Scientist: Which surface of the target, a DUF6292 domain-containing protein from Amycolatopsis, does this minibinder cover?

The target sequence is MPFTARPQIGPDLEFSTRLREYVHRVSVAIGVGWESCAVDTSSPATGYIAVDWRLPGHADRDVAVLWDETQGWSVAIETHSGEDLIVVALLGGSLTPDPSAVADFLADVRGGTLAAPGAPVVPLPRPDLTASLDRHAAAPLLS

The starting binder is SFLKNMVTMLLFALADQGKSLDEIRKEFEGLADNFSPEDQKEILRLAEARSEAHRKLMNWKGIDQ

Predicted starting complex, target first:
Amino acid sequence: MPFTARPQIGPDLEFSTRLREYVHRVSVAIGVGWESCAVDTSSPATGYIAVDWRLPGHADRDVAVLWDETQGWSVAIETHSGEDLIVVALLGGSLTPDPSAVADFLADVRGGTLAAPGAPVVPLPRPDLTASLDRHAAAPLLS
Amino acid sequence: SFLKNMVTMLLFALADQGKSLDEIRKEFEGLADNFSPEDQKEILRLAEARSEAHRKLMNWKGIDQ
């Protein structure tokens, strides 16, 4: 009777691995290197991508692309002090959209199209969120 | 190259743990002789960007670095 040699990985480590990989795949889709990304898995789990472009009407403020497990993807500007972020656009809908959908959203925001958010994000329990992230683990890192 | 990527990933792990830039630079100093000056600058640039992204995320969550 064959047994798997794979070590047992706890749910927290699996979630952390999947989230970091997903945020990295999104950064690739938007043309940003993963050196500009951060992830924190304490509740609420969050992701951050620093971009080097600015928004119409906010040319003097740095821009961040944000993710969290309650609101999904968003775009924010930094205050002049650099202490706070102000969310200016929410993607809505899925917590884990395809990276190309995030890239399309950012292109709209950069173009000055501030459409209403999609359907409100429905929070997922961590096991369901981990499973949702797992869909993206099957794709090449450069897809 | 393989070695450059491996060392870069080590420094990213330190940044992700919240290590200071001084700690990250000190860790790299012990490995720097393996790289050209140009590669040394690029590895450090990448690690510094990662450290800054981590700091900004933690500030947003209200967790000081």

Colleague: Mostly strands and adjoining loops, with acidic residues scattered among nonpolar patches. The binder's third helix lies across them, and its first helix reaches target W34 and E35. All structures and outcomes here are computed predictions, none confirmed by experiment.

Scientist: The first step is F12Y/W60V. Binder F12 touches target W34 and E35, while W60 rests on target T46, L66 and L85. Is binding impaired?

Colleague: No, it's predicted to be preserved, and the baseline stays. Y12 keeps only E35, and V60 meets target Y48, L66 and L85. That largely nonpolar patch apparently doesn't require a big ring.

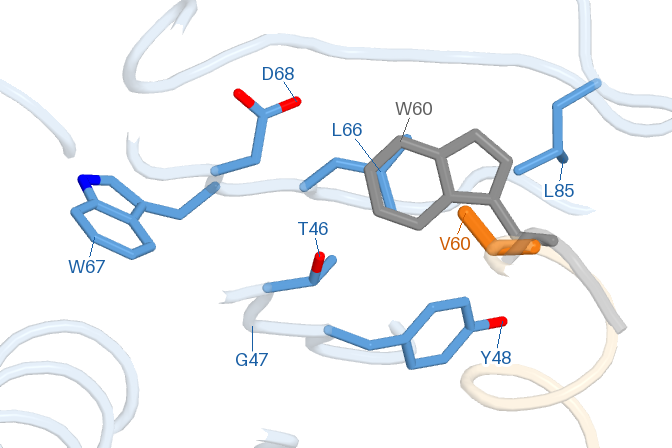
W60V near target T46, Y48, L66 and L85, with the old side chain gray, the new one orange and target residues blue. These views use one predicted model apiece and draw its polar contacts as dashes; the description keeps to bonds found in a majority of the models.

Scientist: Does binding survive A49N/M58N intact? A49 sits against target E35, and M58 against target D40.

Colleague: No, it weakens in the prediction. N49 still meets E35, but N58 only grazes D40, and binder K56 loses its snug fit against target E78. Short polar amides may cover this surface less well, and asparagine is a poor helix former.

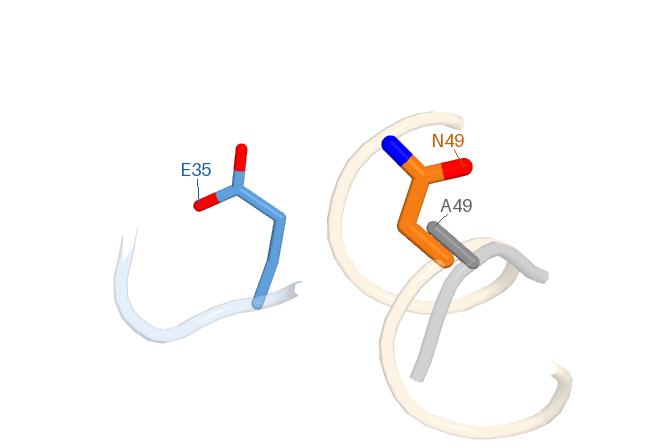
A49N beside target E35.

Scientist: Take L57F/K61L/I63V. L57 lies on target A38, V39, D40 and Y48. K61 touches target T46, salt-bridges D40, and hydrogen-bonds to S42 and the P44 backbone. I63 brushes S42. Is binding enhanced?

Colleague: No, predicted binding is greatly diminished, and the binder can't be placed reliably. Leucine cannot make lysine's polar bonds, and phenylalanine may crowd the strand, but these effects can't be separated.

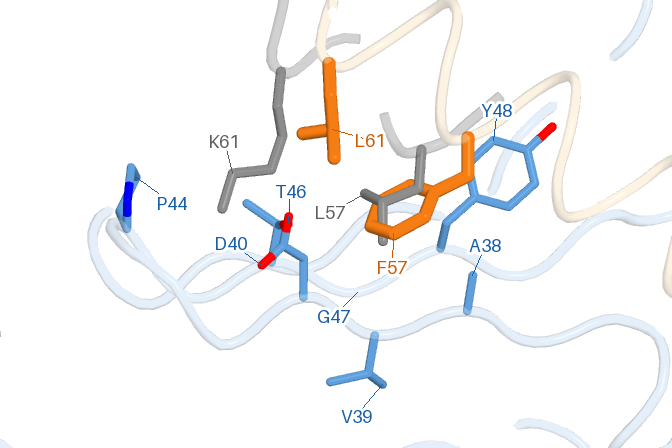
L57F/K61L among target A38, V39, D40, T46 and Y48.

Scientist: Is binding impaired by G30P/L46K/W60Y? G30 has no lasting target contact, L46 touches target E35, and W60 covers target T46, L66 and L85.

Colleague: Not at all; it's predicted to be enhanced, so this becomes the baseline. K46 lies against E35, Y60 keeps L66 and L85, binder L57 picks up T46, and P30 stays clear. A positive charge near E35 plausibly helps, though no single mutation can take the credit.

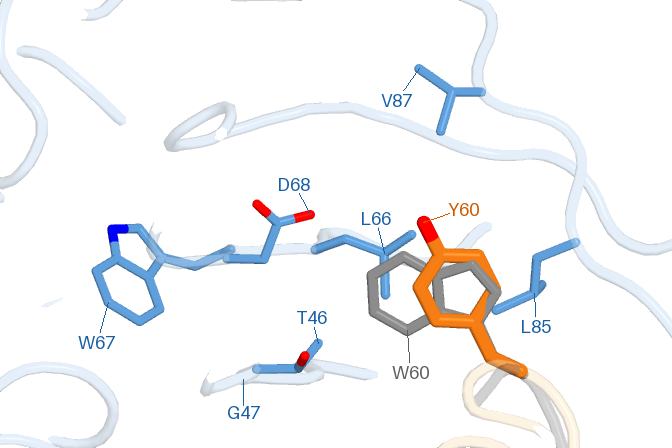
W60Y near target T46, L66 and L85.

Scientist: Now K46Y/K56N. K46 touches target E35, while K56 leans on target Y48 and salt-bridges D62 and E78. Does binding come through intact?

Colleague: Yes, intact in the model, and the baseline is unchanged. Y46 keeps E35, although binder R45 loses its salt bridge there. N56 hydrogen-bonds to Y48, and binder Y60 shifts to hydrogen-bond with E78. Those new bonds may offset the lost salt bridges.

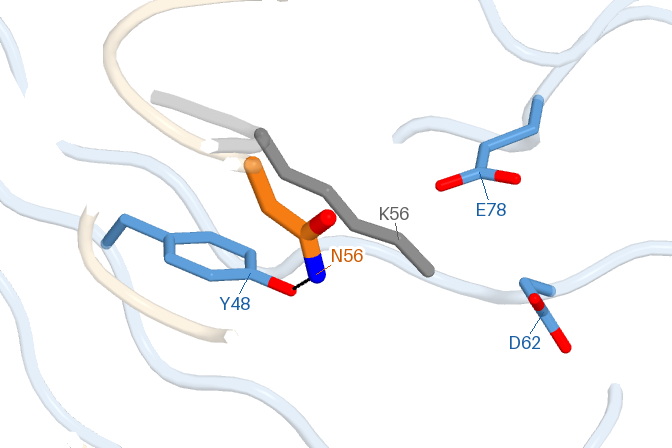
K56N with target Y48, D62 and E78.

Scientist: Does K56L/M58E/K61H enhance binding? K56 pairs with target D62 and E78, M58 touches target D40, and K61 binds D40 and the loop after it.

Colleague: No, the computed binding falls sharply, with no dependable docking. The variant removes positive charges and adds a negative one where the binder faces D40, which probably suits this acidic surface badly.

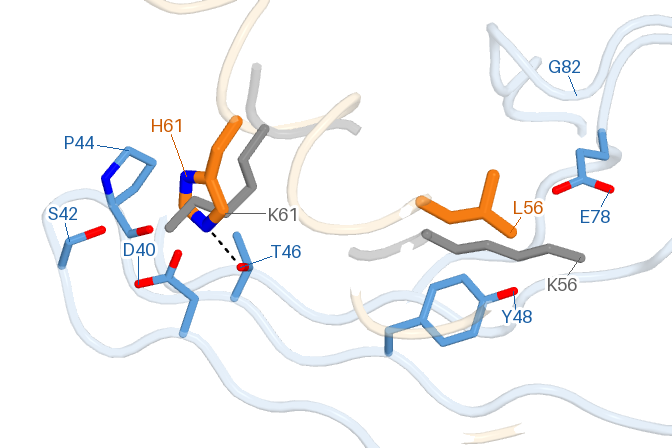
K61H/K56L near target D40, S42, Y48 and E78.

Scientist: Next is F12W/K56A/I63W. F12 meets target W34 and E35, K56 meets target Y48, D62 and E78, and I63 skims target D40 and S42. Does binding suffer?

Colleague: Yes, it's predicted to be impaired. W12 keeps both partners, A56 retains only Y48, and W63 finds no stable contact. Binder K61 also loses its hydrogen bond to the S42 side chain. Unlike asparagine, alanine offers no polar bond in place of the salt bridges, which may contribute.

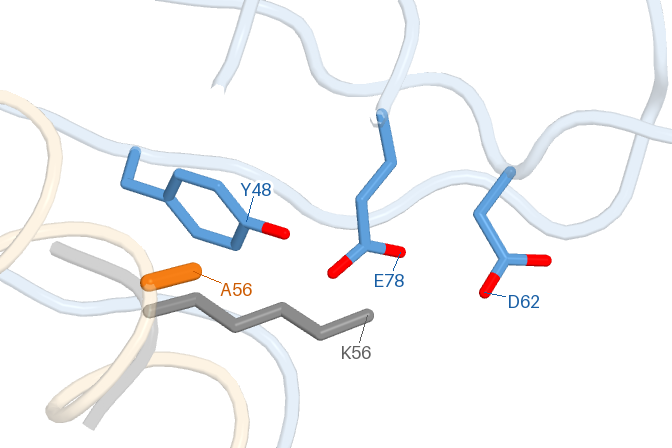
K56A with target Y48, D62 and E78.

Scientist: Does binding survive A53K/K61I? A53 nestles against target S36, C37 and Y48, and K61 holds target D40, S42 and P44.

Colleague: No, it weakens severely in the prediction, and the binder's position becomes uncertain. Lysine may be too long for alanine's close fit, while isoleucine can supply neither a salt bridge nor side-chain hydrogen bonds.

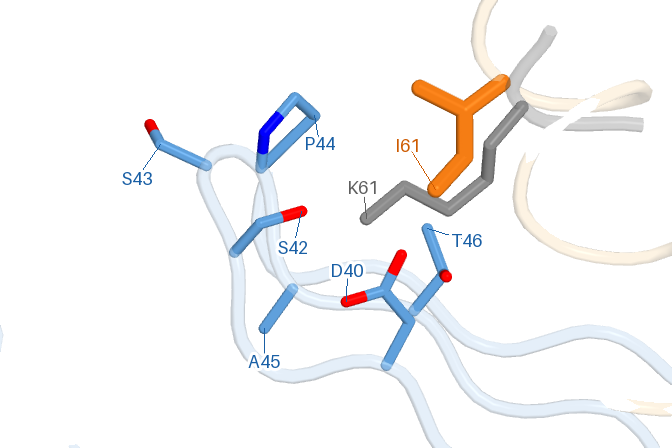
K61I near target D40, S42, P44 and T46.

Scientist: In the first helix, N5 has no regular partner and M9 touches target W34. Is binding enhanced by the N5E/M9E variant?

Colleague: Yes, enhanced according to the model, and both mutations join the baseline. Neither glutamate stays in contact with the target, but binder R50 now lies against W34. That rearrangement might help, though the contacts don't fully explain the gain.

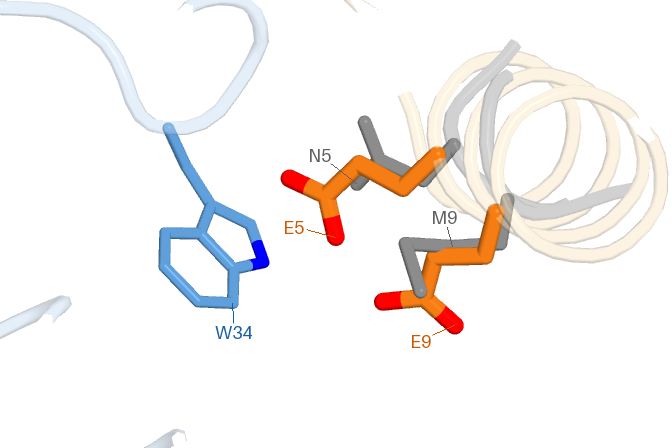
M9E/N5E with target W34.

Scientist: S20T/K26A/E27A changes a loop and the second helix, at residues without persistent target contacts. Is binding impaired?

Colleague: No, it's expected to be preserved, and the baseline stands. The replacements also stay off the target, which probably explains the tolerance. Binder N59 gains a hydrogen bond to the target E83 backbone without evident benefit.

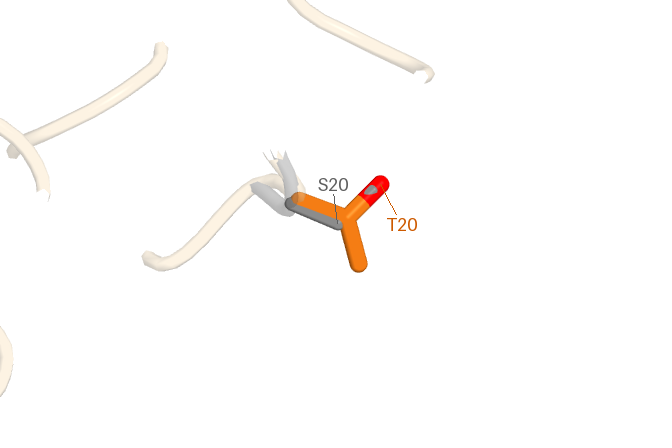
S20T, with no target residue close enough to draw.

Scientist: Does binding withstand K46E/K56I/K61Q? These lysines face target E35, the D62 and E78 pair, and D40, respectively.

Colleague: No, predicted binding is much weaker. E46 puts a like charge beside E35, and I56 keeps only target Y48. Q61 hydrogen-bonds to target D40, T46 and the P44 backbone, but forms no salt bridge. Losing so much charge complementarity is the likely cause.

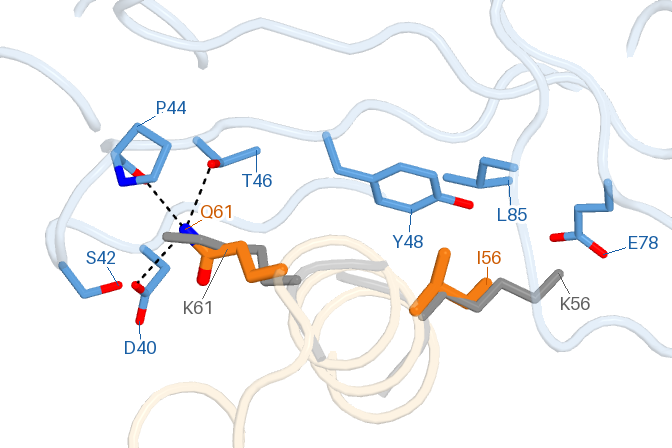
K61Q/K56I near target D40, P44, T46, Y48 and E78.

Scientist: Is binding enhanced by F2M/E38A? Neither original residue consistently touches the target.

Colleague: No, it's essentially unaltered in the prediction, so the baseline remains. M2 and A38 stay outside the interface too, where side-chain identity seems to matter little in this case.

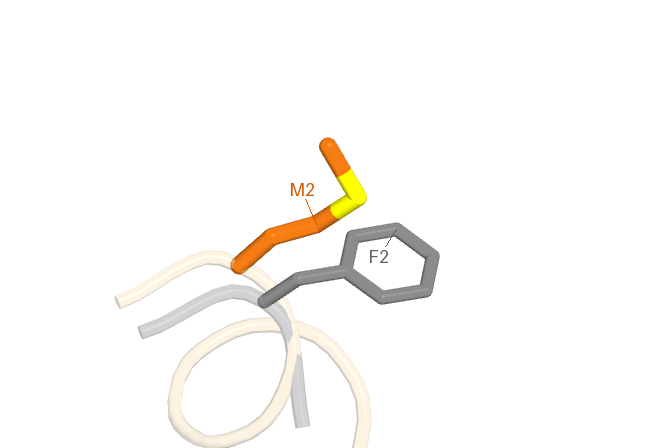
F2M, with no target residue within drawing range.

Scientist: Consider K56E/K61S. K56 salt-bridges target D62 and E78, and K61 salt-bridges target D40 while bonding to the neighboring loop. Is binding impaired?

Colleague: Yes, the model has it heavily impaired and finds no trustworthy arrangement. Glutamate would face acidic neighbors, and serine is probably too short to span D40 and the loop.

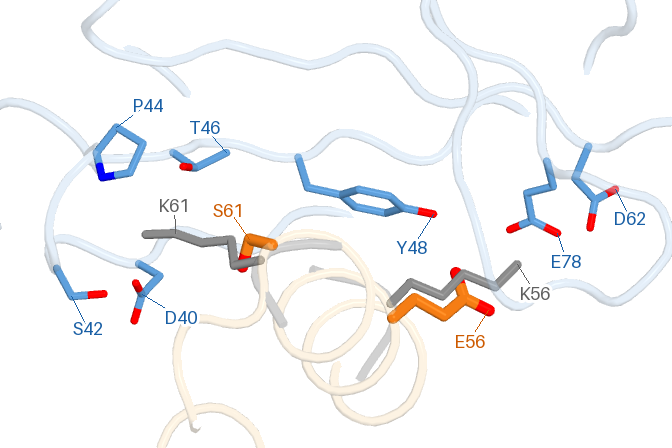
K61S/K56E laid onto the earlier design's pose, near target D40, S42, D62 and E78.

Scientist: Does binding survive D16L/R45K intact? D16 makes glancing contact with target R20, and R45 salt-bridges target E35.

Colleague: No, it's predicted to weaken greatly. Neither replacement holds on to the target. Binder F12 also leaves target W34 and E35, and binder R50 loses its hydrogen bond to the W34 backbone. The R45 bridge vanished harmlessly with K46Y/K56N, so this wider loosening seems the better explanation.

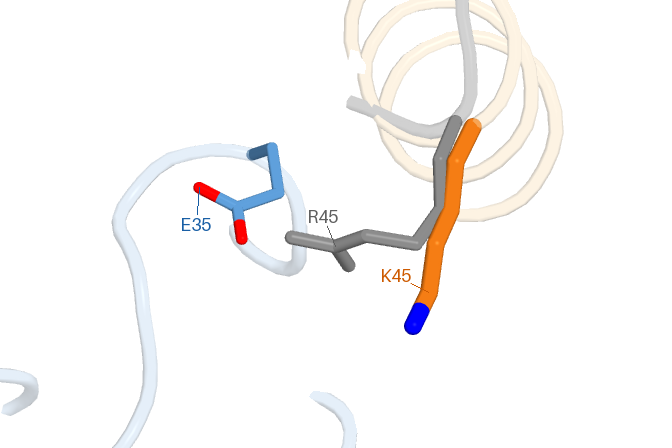
R45K beside target E35.

Scientist: What about R45P/K46I/A53S? R45 and K46 both engage target E35, and A53 fits against target S36, C37 and Y48. Is binding enhanced?

Colleague: No, it's greatly diminished in the model. P45 loses E35, I46 still touches it, and S53 keeps alanine's partners while hydrogen-bonding to the S36 backbone. Proline may distort the helix, and both positive charges near E35 are gone, so serine needn't be the cause.

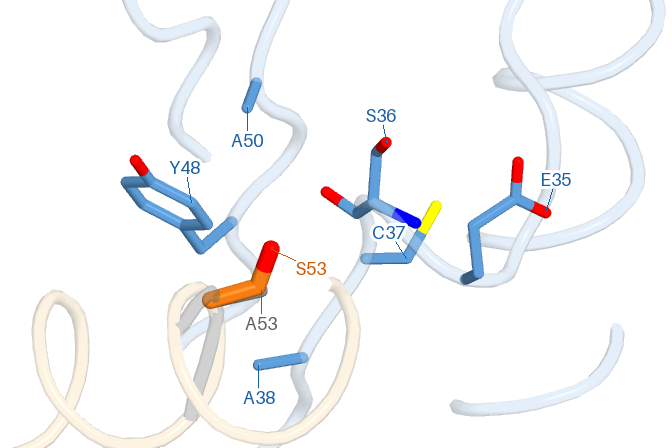
A53S among target S36, C37 and Y48.

Scientist: Is binding impaired by F12D/R50F? Both original residues touch target W34 and E35. R50 also hydrogen-bonds to their backbone, though it sits near target R20, a like charge.

Colleague: Yes, predicted binding is badly impaired. D12 leaves W34 and E35 for a salt bridge with R20. F50 keeps both contacts and the backbone-to-backbone bond with E35, but loses the bond to W34. Better charge pairing apparently can't replace that bond and the ring at position 12.

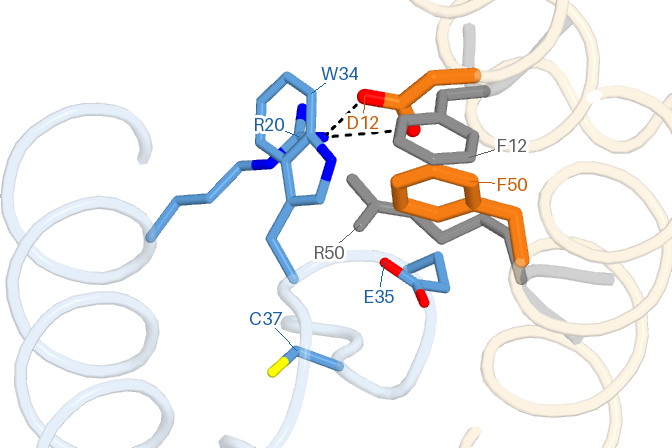
R50F/F12D near target R20, W34 and E35.

Scientist: Does binding hold up with A53E/Y60D? A53 adjoins target S36, C37 and Y48, and Y60 covers target T46, L66 and L85.

Colleague: No, it weakens drastically in the prediction, leaving no credible binding geometry. Glutamate probably crowds the small site, while aspartate would put a charge against leucines on an already acidic face.

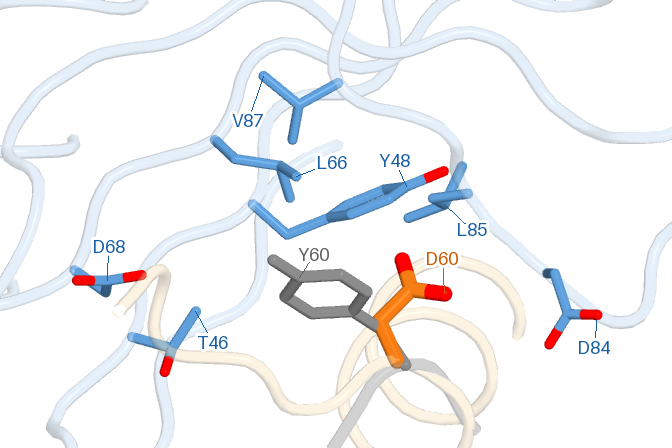
Y60D laid onto the earlier design's pose, near target T46, L66, D68 and L85.

Scientist: Is binding enhanced by F12N/R50M? F12 and R50 both lie against target W34 and E35, with R50 bonding to their backbone.

Colleague: No, the modelled binding is much diminished. N12 loses contact, and M50 keeps only E35, including the backbone bond. As with F12D/R50F, a weaker hold on W34 is a plausible cause, though the two positions again change together.

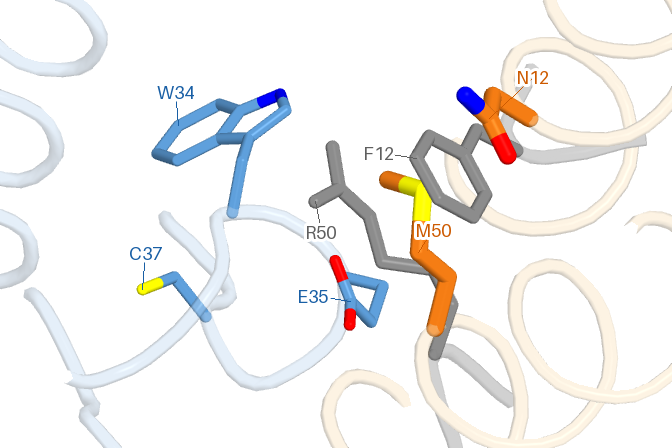
R50M/F12N near target W34, E35 and C37.

Scientist: Which design comes out best overall?

Colleague: The one carrying N5E/M9E/G30P/L46K/W60Y. It has a confidently modelled interface and is predicted to bind far better than the start.

Its sequence is SFLKEMVTELLFALADQGKSLDEIRKEFEPLADNFSPEDQKEILRKAEARSEAHRKLMNYKGIDQ

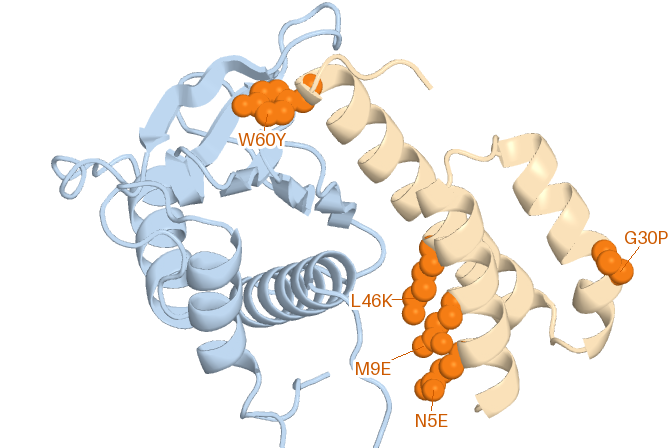
The whole final complex, with the target pale blue, the binder pale orange and side chains that differ from the start as orange spheres.

Scientist: So what does this target want from a binder?

Colleague: The predictions favor a helix that brings positive charge to the target's acids and nonpolar side chains to the patches between them. Binder K61 serves target D40 and its loop; every variant replacing it fares far worse, although it never changes alone. Binder position 56 suits lysine, or asparagine in the tolerated K46Y/K56N pair, near target Y48, D62 and E78. Binder R45 and K46 complement target E35, while R50 and an aromatic residue at 12 hold the W34 region.

They also favor a small residue at binder position 53, leucine at 57 over the strand, and tyrosine or another hydrophobic side chain at 60 against target L66 and L85, with A49 and M58 retained. The changes to avoid, all inferred from combined mutations, are acids at 46, 53, 56, 58 or 60, bulk at 53, proline within the contact helix, and small polar residues at 12.